# Designing a nanobody against ribonuclease P protein component 2

The target is archaeal ribonuclease P protein component 2, a subunit of the enzyme that trims precursor tRNA. Its site combines a helical face with a neighbouring loop and strand, offering both hydrophobic and charged side chains.

Target sequence: MSINRLLPTMEIRERYIVFKIISDKNYSLEDTVKTIWSSILQLFGEVGSSEFHIWIPANLYNENTNTGIIRCSHDYVQQVRAAIALIRNIDHEPLIFKTLGVTGTMRSAKDKFLTVK

Starting nanobody: QVQLVESGGGSVQAGGSLRLSCAASGSTSSLWNMGWFRQAPGKEREGVAALRIRSGTTYYADSVKGRFTVSLDNAKNTVYLQMNSLKPEDTALYYCAATLQLLYRWDYPEEYYYWGQGTQVTVSA

In silico complex, binder last:
Amino acid sequence: MSINRLLPTMEIRERYIVFKIISDKNYSLEDTVKTIWSSILQLFGEVGSSEFHIWIPANLYNENTNTGIIRCSHDYVQQVRAAIALIRNIDHEPLIFKTLGVTGTMRSAKDKFLTVK
Amino acid sequence: QVQLVESGGGSVQAGGSLRLSCAASGSTSSLWNMGWFRQAPGKEREGVAALRIRSGTTYYADSVKGRFTVSLDNAKNTVYLQMNSLKPEDTALYYCAATLQLLYRWDYPEEYYYWGQGTQVTVSA
Repeated sequence: MSINRLLPTMEIRERYIVFKIISDKNYSLEDTVKTIWSSILQLFGEVGSSEFHIWIPANLYNENTNTGIIRCSHDYVQQVRAAIALIRNIDHEPLIFKTLGVTGTMRSAKDKFLTVK
Repeated sequence: QVQLVESGGGSVQAGGSLRLSCAASGSTSSLWNMGWFRQAPGKEREGVAALRIRSGTTYYADSVKGRFTVSLDNAKNTVYLQMNSLKPEDTALYYCAATLQLLYRWDYPEEYYYWGQGTQVTVSA
């Protein structure tokens, strides 16, 4: 079997959710990652969320602009977006997670949403 | 902040054994996973082994399965890599790494937020 004939279900199709935290304050990577994961686990549990294939790249989170990327499986984009939309605060400070866009590649996420300052 | 310090590297003849240690300090309660990567001269950094802290689930590269064992001492916040039946191909700078989130791709360096400075392992023929 040639490599070109791999079954589609054996390949992971990923999406990149670009987010911004709208707030009067800036938030560290650690607090942001903990808060995102807390919401995901609260809504979907560890078993459910294990299928989402979530990764929050540390090197692409910008504490000065509160912007970052969540990678997930294409099947679960709306669940992840719902989870971050339900977050109302970090440490009792009100905020909103806004999805700036969703892309099919990391390069597109960076080029379209993170390089414009 | 978390600091990672590797130790236990050195030189050994092929077929020998070494045990690497990685001590974590700082705000270690936020860590979810720890792992080992290696980089030989002129090559890309590659994943060797990883461990989920809470469940004890382990992951290994195919090239080291059956020879290497990753383990955790929770009381000391220390991850070990027991390396047996060492081959010259195992010669590399070995790095400890840790992350704040569940691993999806345990062997992707981009998933790891904290890194040690590395410890050299040299296996002579």

All structures and binding changes here are computed, and none has been checked by experiment. Residues are numbered sequentially, without an antibody numbering scheme. Each variant is built on the best design so far, called the parent.

## 1. S27R

Q: Is predicted binding preserved, improved or reduced by S27R?

A: Preserved. In CDR1, serine only grazes target E30, whereas arginine forms salt bridges with E30 and D31. Binder Q1 gains a backbone hydrogen bond to E30, but binder E111 stops packing on target W55. These changes may offset each other, and the parent stays.

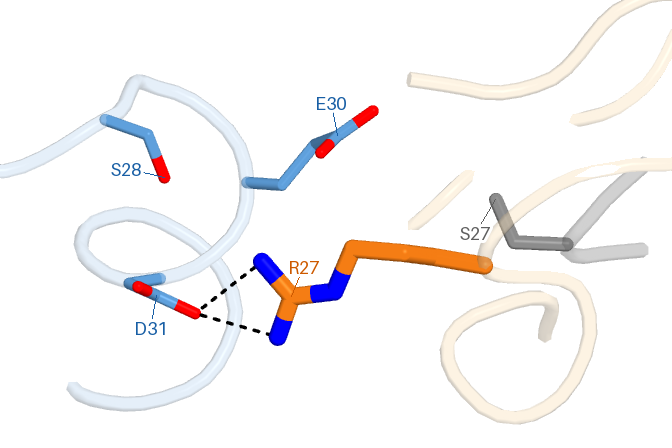
S27R (old side chain gray, new orange) near target S28, E30 and D31 (blue). Each close-up shows one of several predicted models, with close polar atoms joined by dashes; the text counts only contacts that most of the models share.

## 2. N33S

Q: What is the expected effect of N33S on binding?

A: Essentially none. Neither side chain at this CDR1 position makes lasting contact with the target. Binder Q1 again bonds to target E30, without evident benefit, and the parent stays.

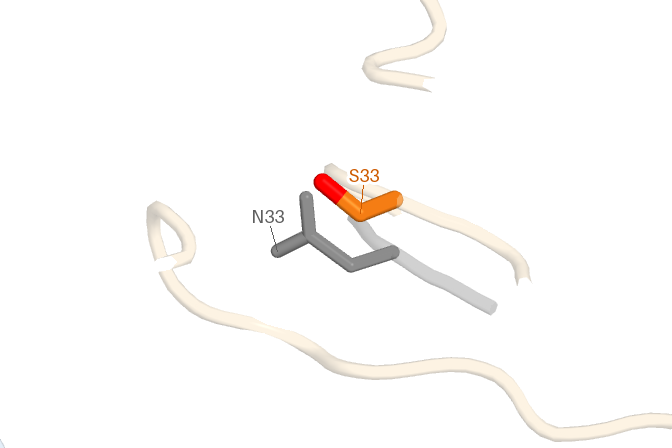
N33S, with no target residue near enough to draw.

## 3. Y104K

Q: Say we introduce Y104K. Is the prediction a gain, a loss or no real change?

A: A loss. The CDR3 tyrosine rests against target H53 and R71, and with lysine the complex cannot be placed reliably. Losing the ring and bringing positive charge near R71 may both contribute. The mutation is dropped.

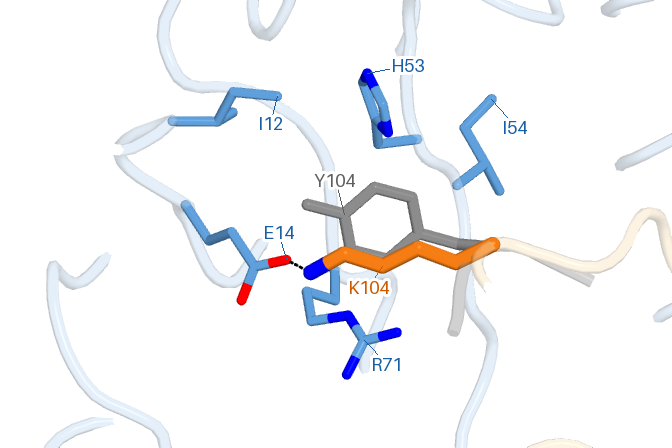
Y104K with target H53, I54 and R71.

## 4. L100A and E110F

Q: How does L100A with E110F compare with the parent in predicted affinity?

A: It falls short. In the parent's CDR3, L100 lies against target E30, while E110 packs on target W55 and shares a backbone hydrogen bond with it. The variant has no dependable binding geometry, and neither mutation can be singled out. Both are dropped.

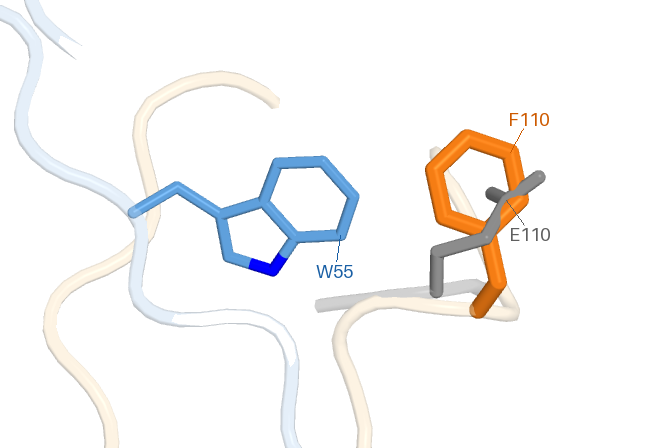
E110F near target W55, with the variant superimposed on the parent's pose.

## 5. L102K

Q: What is the expected binding outcome of L102K?

A: Probably unchanged binding. Lysine retains this CDR3 leucine's packing on target W37, presumably through its hydrocarbon stem. It adds a salt bridge to target E46 and a hydrogen bond to that residue's backbone, to no apparent advantage. The parent stays.

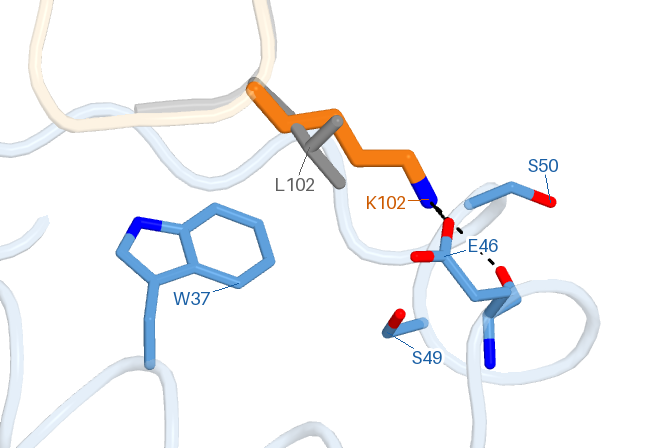
L102K with target W37, E46, S49 and S50.

## 6. S27H

Q: Is S27H predicted to bind more strongly or more weakly than the parent?

A: Neither. Histidine turns serine's glancing contact with target E30 into a hydrogen bond. As with arginine, a polar partner here seems to add little, perhaps because water competes for it. The parent stays.

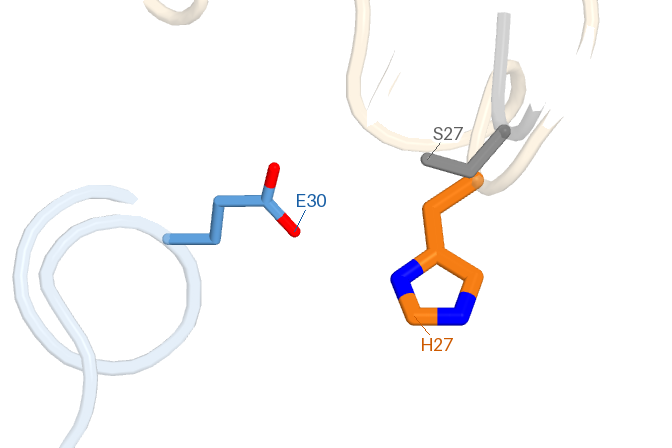
S27H beside target E30.

## 7. E111L

Q: Does E111L preserve, improve or reduce predicted binding?

A: It improves it. The CDR3 glutamate packs on target W55 and forms a salt bridge with target R71. Leucine keeps the packing, while binder E110 takes over the bridge. A nonpolar side chain probably suits the tryptophan better, and R71 still has a partner. This variant becomes the parent.

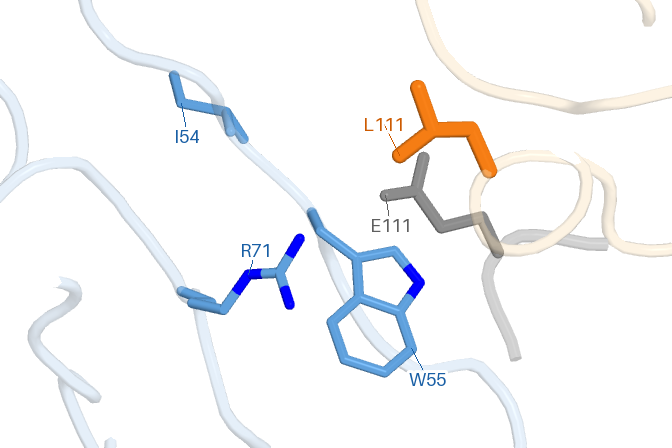
E111L with target I54, W55 and R71.

## 8. L102F and E110D

Q: What effect are L102F and E110D together expected to have on binding?

A: Little or none. Phenylalanine keeps leucine's contacts with target W37 and E46 and also reaches S50. The shorter aspartate loses the R71 salt bridge and the W55 backbone bond, only brushing W55. A gain could be masking a loss, but the pair cannot show that. The parent stays.

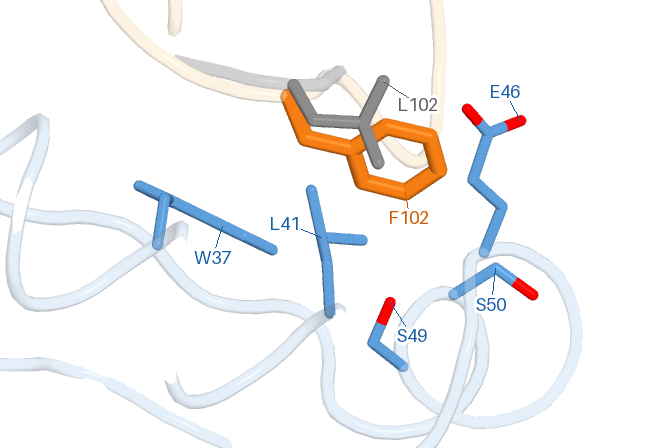
L102F with target W37, L41, E46 and S50.

## 9. Y104D

Q: Suppose we make Y104D. Gain, loss or no real change in modelled binding?

A: Loss. Aspartate still packs on target H53, adding a hydrogen bond to it and a salt bridge to target R71, and binder Q101 gains packing on target W55. However, binder E110 loses its bonds to both W55 and R71. The new links apparently cannot replace those bonds and the tyrosine ring, so the mutation is dropped.

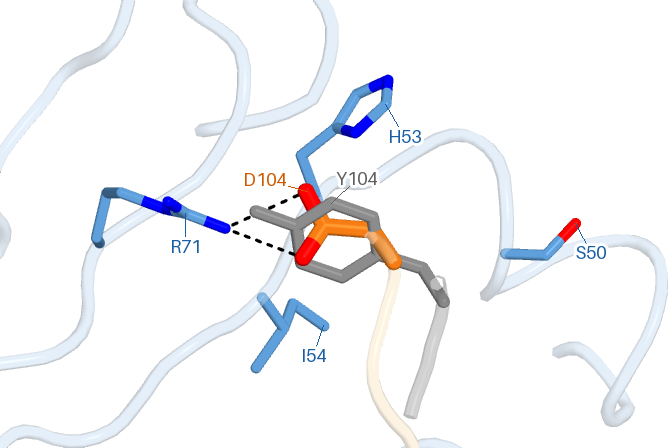
Y104D with target S50, H53, I54 and R71.

## 10. L102G

Q: How does the predicted affinity of L102G compare with the parent's?

A: It is lower. Leucine covers target W37 and E46, whereas glycine hardly reaches W37. Lost packing is the likely cause, possibly along with a more flexible CDR3. The mutation is dropped.

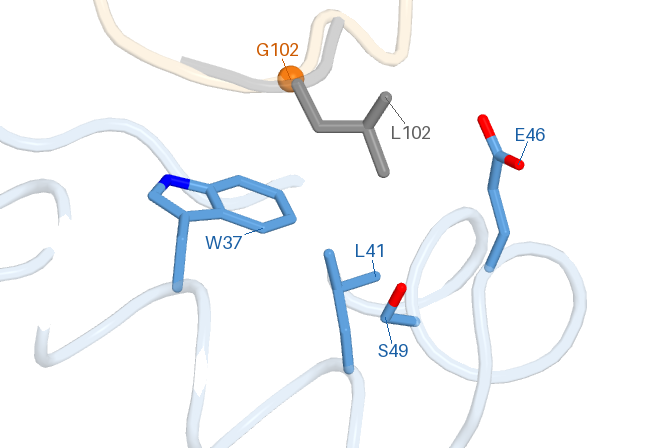
L102G with target W37, L41 and E46.

## 11. R52N and L102R

Q: What binding outcome is expected from R52N with L102R?

A: Probably no change. Asparagine gives up the CDR2 arginine's salt bridge with target E46. The new R102 forms that bridge instead, keeping leucine's packing and extending it to target L41. The parent stays.

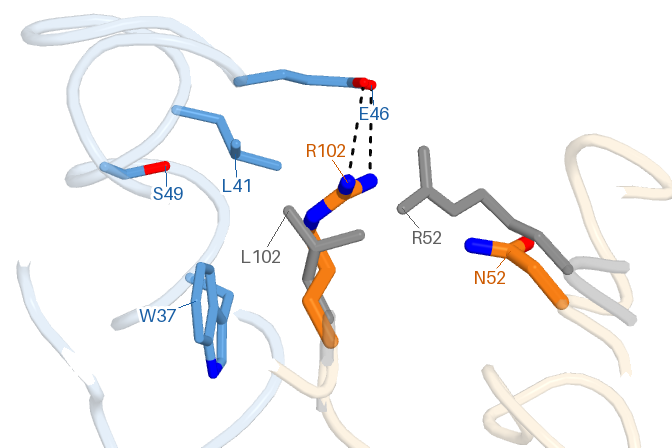
L102R and R52N, with target W37, L41 and E46.

## 12. Y104L

Q: Is Y104L modelled as a stronger or a weaker binder than the parent?

A: A much weaker one. Tyrosine packs on target H53, but leucine yields no trustworthy arrangement of the complex. Hydrophobicity alone seems insufficient, suggesting that the flat ring or its hydroxyl matters. The mutation is dropped.

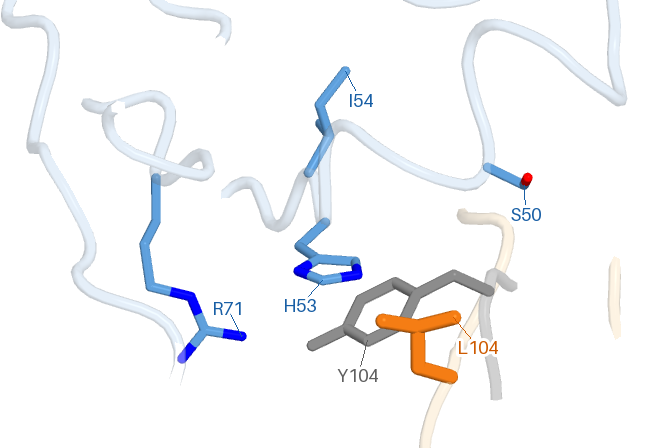
Y104L with target S50, H53, I54 and R71.

## 13. R52A

Q: After R52A, is computed binding preserved, improved or reduced?

A: Preserved. Alanine loses the salt bridge to target E46 and makes no persistent contact of its own, so that bridge appears dispensable. The parent stays.

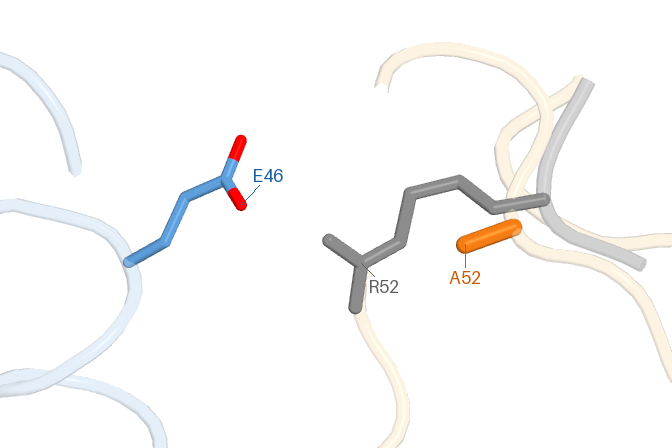
R52A near target E46.

## 14. W32R

Q: What is W32R expected to do to binding?

A: Enhance it. The CDR1 tryptophan packs on target L41, while arginine only skims K34, W37, S38 and L41, which does not explain the gain. The benefit may be indirect, since binder L100 now packs on target V33 and binder Q101 on target W55. This variant becomes the parent.

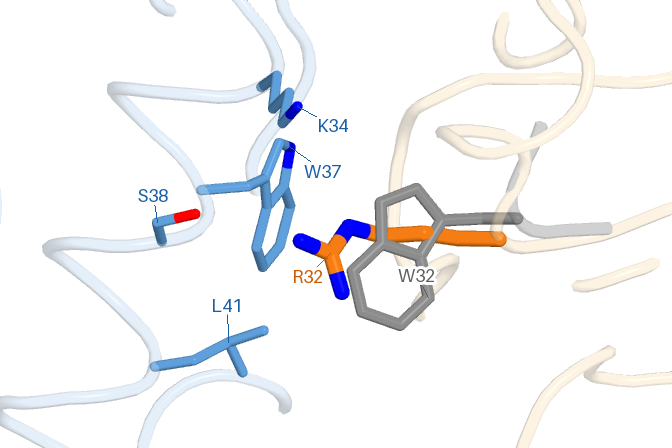
W32R with target K34, W37, S38 and L41.

## 15. L102F and Y104S

Q: Say we combine L102F and Y104S. Is a gain, a loss or no real change predicted?

A: A large loss, with no reliable docked structure. In the parent, L102 packs on target W37 and E46, while Y104 packs on H53 and I54 and hydrogen-bonds to R71. Serine is the likelier cause, given the other replacements at 104 and the earlier tolerance of F102, though it is not tested alone. Both mutations are dropped.

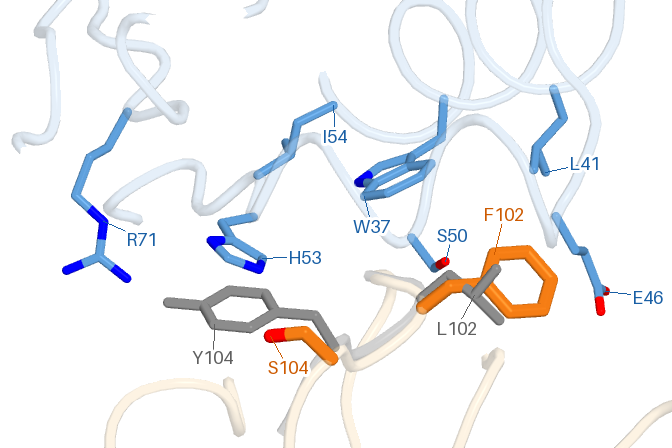
L102F and Y104S with target W37, E46, H53, I54 and R71.

## 16. S30H and L102E

Q: How does S30H with L102E compare with the parent in expected affinity?

A: It outperforms it. In CDR1, histidine keeps serine's contact with target K34, adds packing on target E30 and hydrogen-bonds to D31. Glutamate retains leucine's contact with target W37 and reaches L41, although it sits near the like-charged E46. Binder Q101 also gains a hydrogen bond to the backbone of target I54. Neither mutation can take the credit alone, and both are kept.

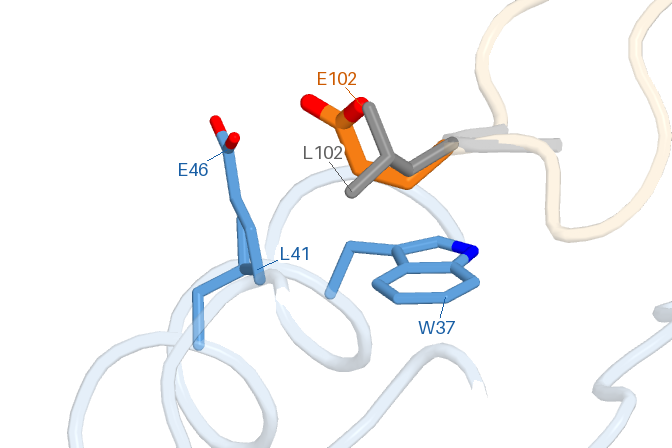
L102E with target W37, L41 and E46.

## What this target wants from a binder

The best design carries S30H, W32R, L102E and E111L. It is predicted to bind far better than the start, with a confidently modelled interface.

Final nanobody: QVQLVESGGGSVQAGGSLRLSCAASGSTSHLRNMGWFRQAPGKEREGVAALRIRSGTTYYADSVKGRFTVSLDNAKNTVYLQMNSLKPEDTALYYCAATLQELYRWDYPELYYYWGQGTQVTVSA

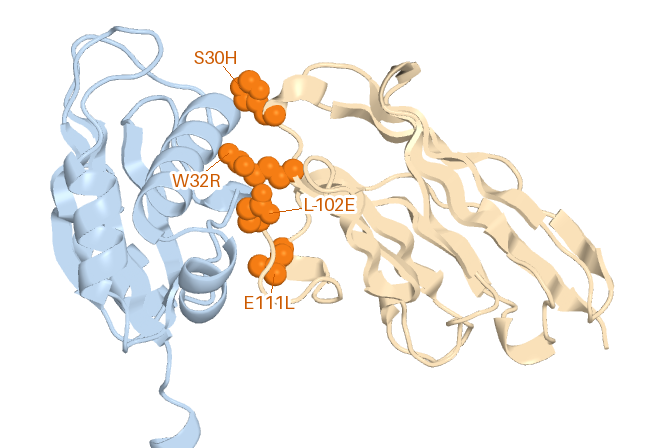
The final complex, with the target pale blue, the binder pale orange and the mutated side chains as orange spheres.

The predictions favor an interface carried by CDR3. They favor tyrosine at binder position 104, against target H53, I54 and R71, and leucine at 111 on W55, with binder E110 pairing with R71. Position 102 appears to need a side chain long enough to pack on W37, with charge mattering less.

Binder Q101 and Y113 hydrogen-bond to the target backbone, and Y113 and L100 cover V33, though none is varied alone. In CDR1, the models favor R32 and, in combination with E102, H30.

The predictions argue against lysine, aspartate, leucine and probably serine at 104, glycine at 102, and L100A with E110F. Extra polar bonds from position 27, or a salt bridge to target E46, bring little expected benefit.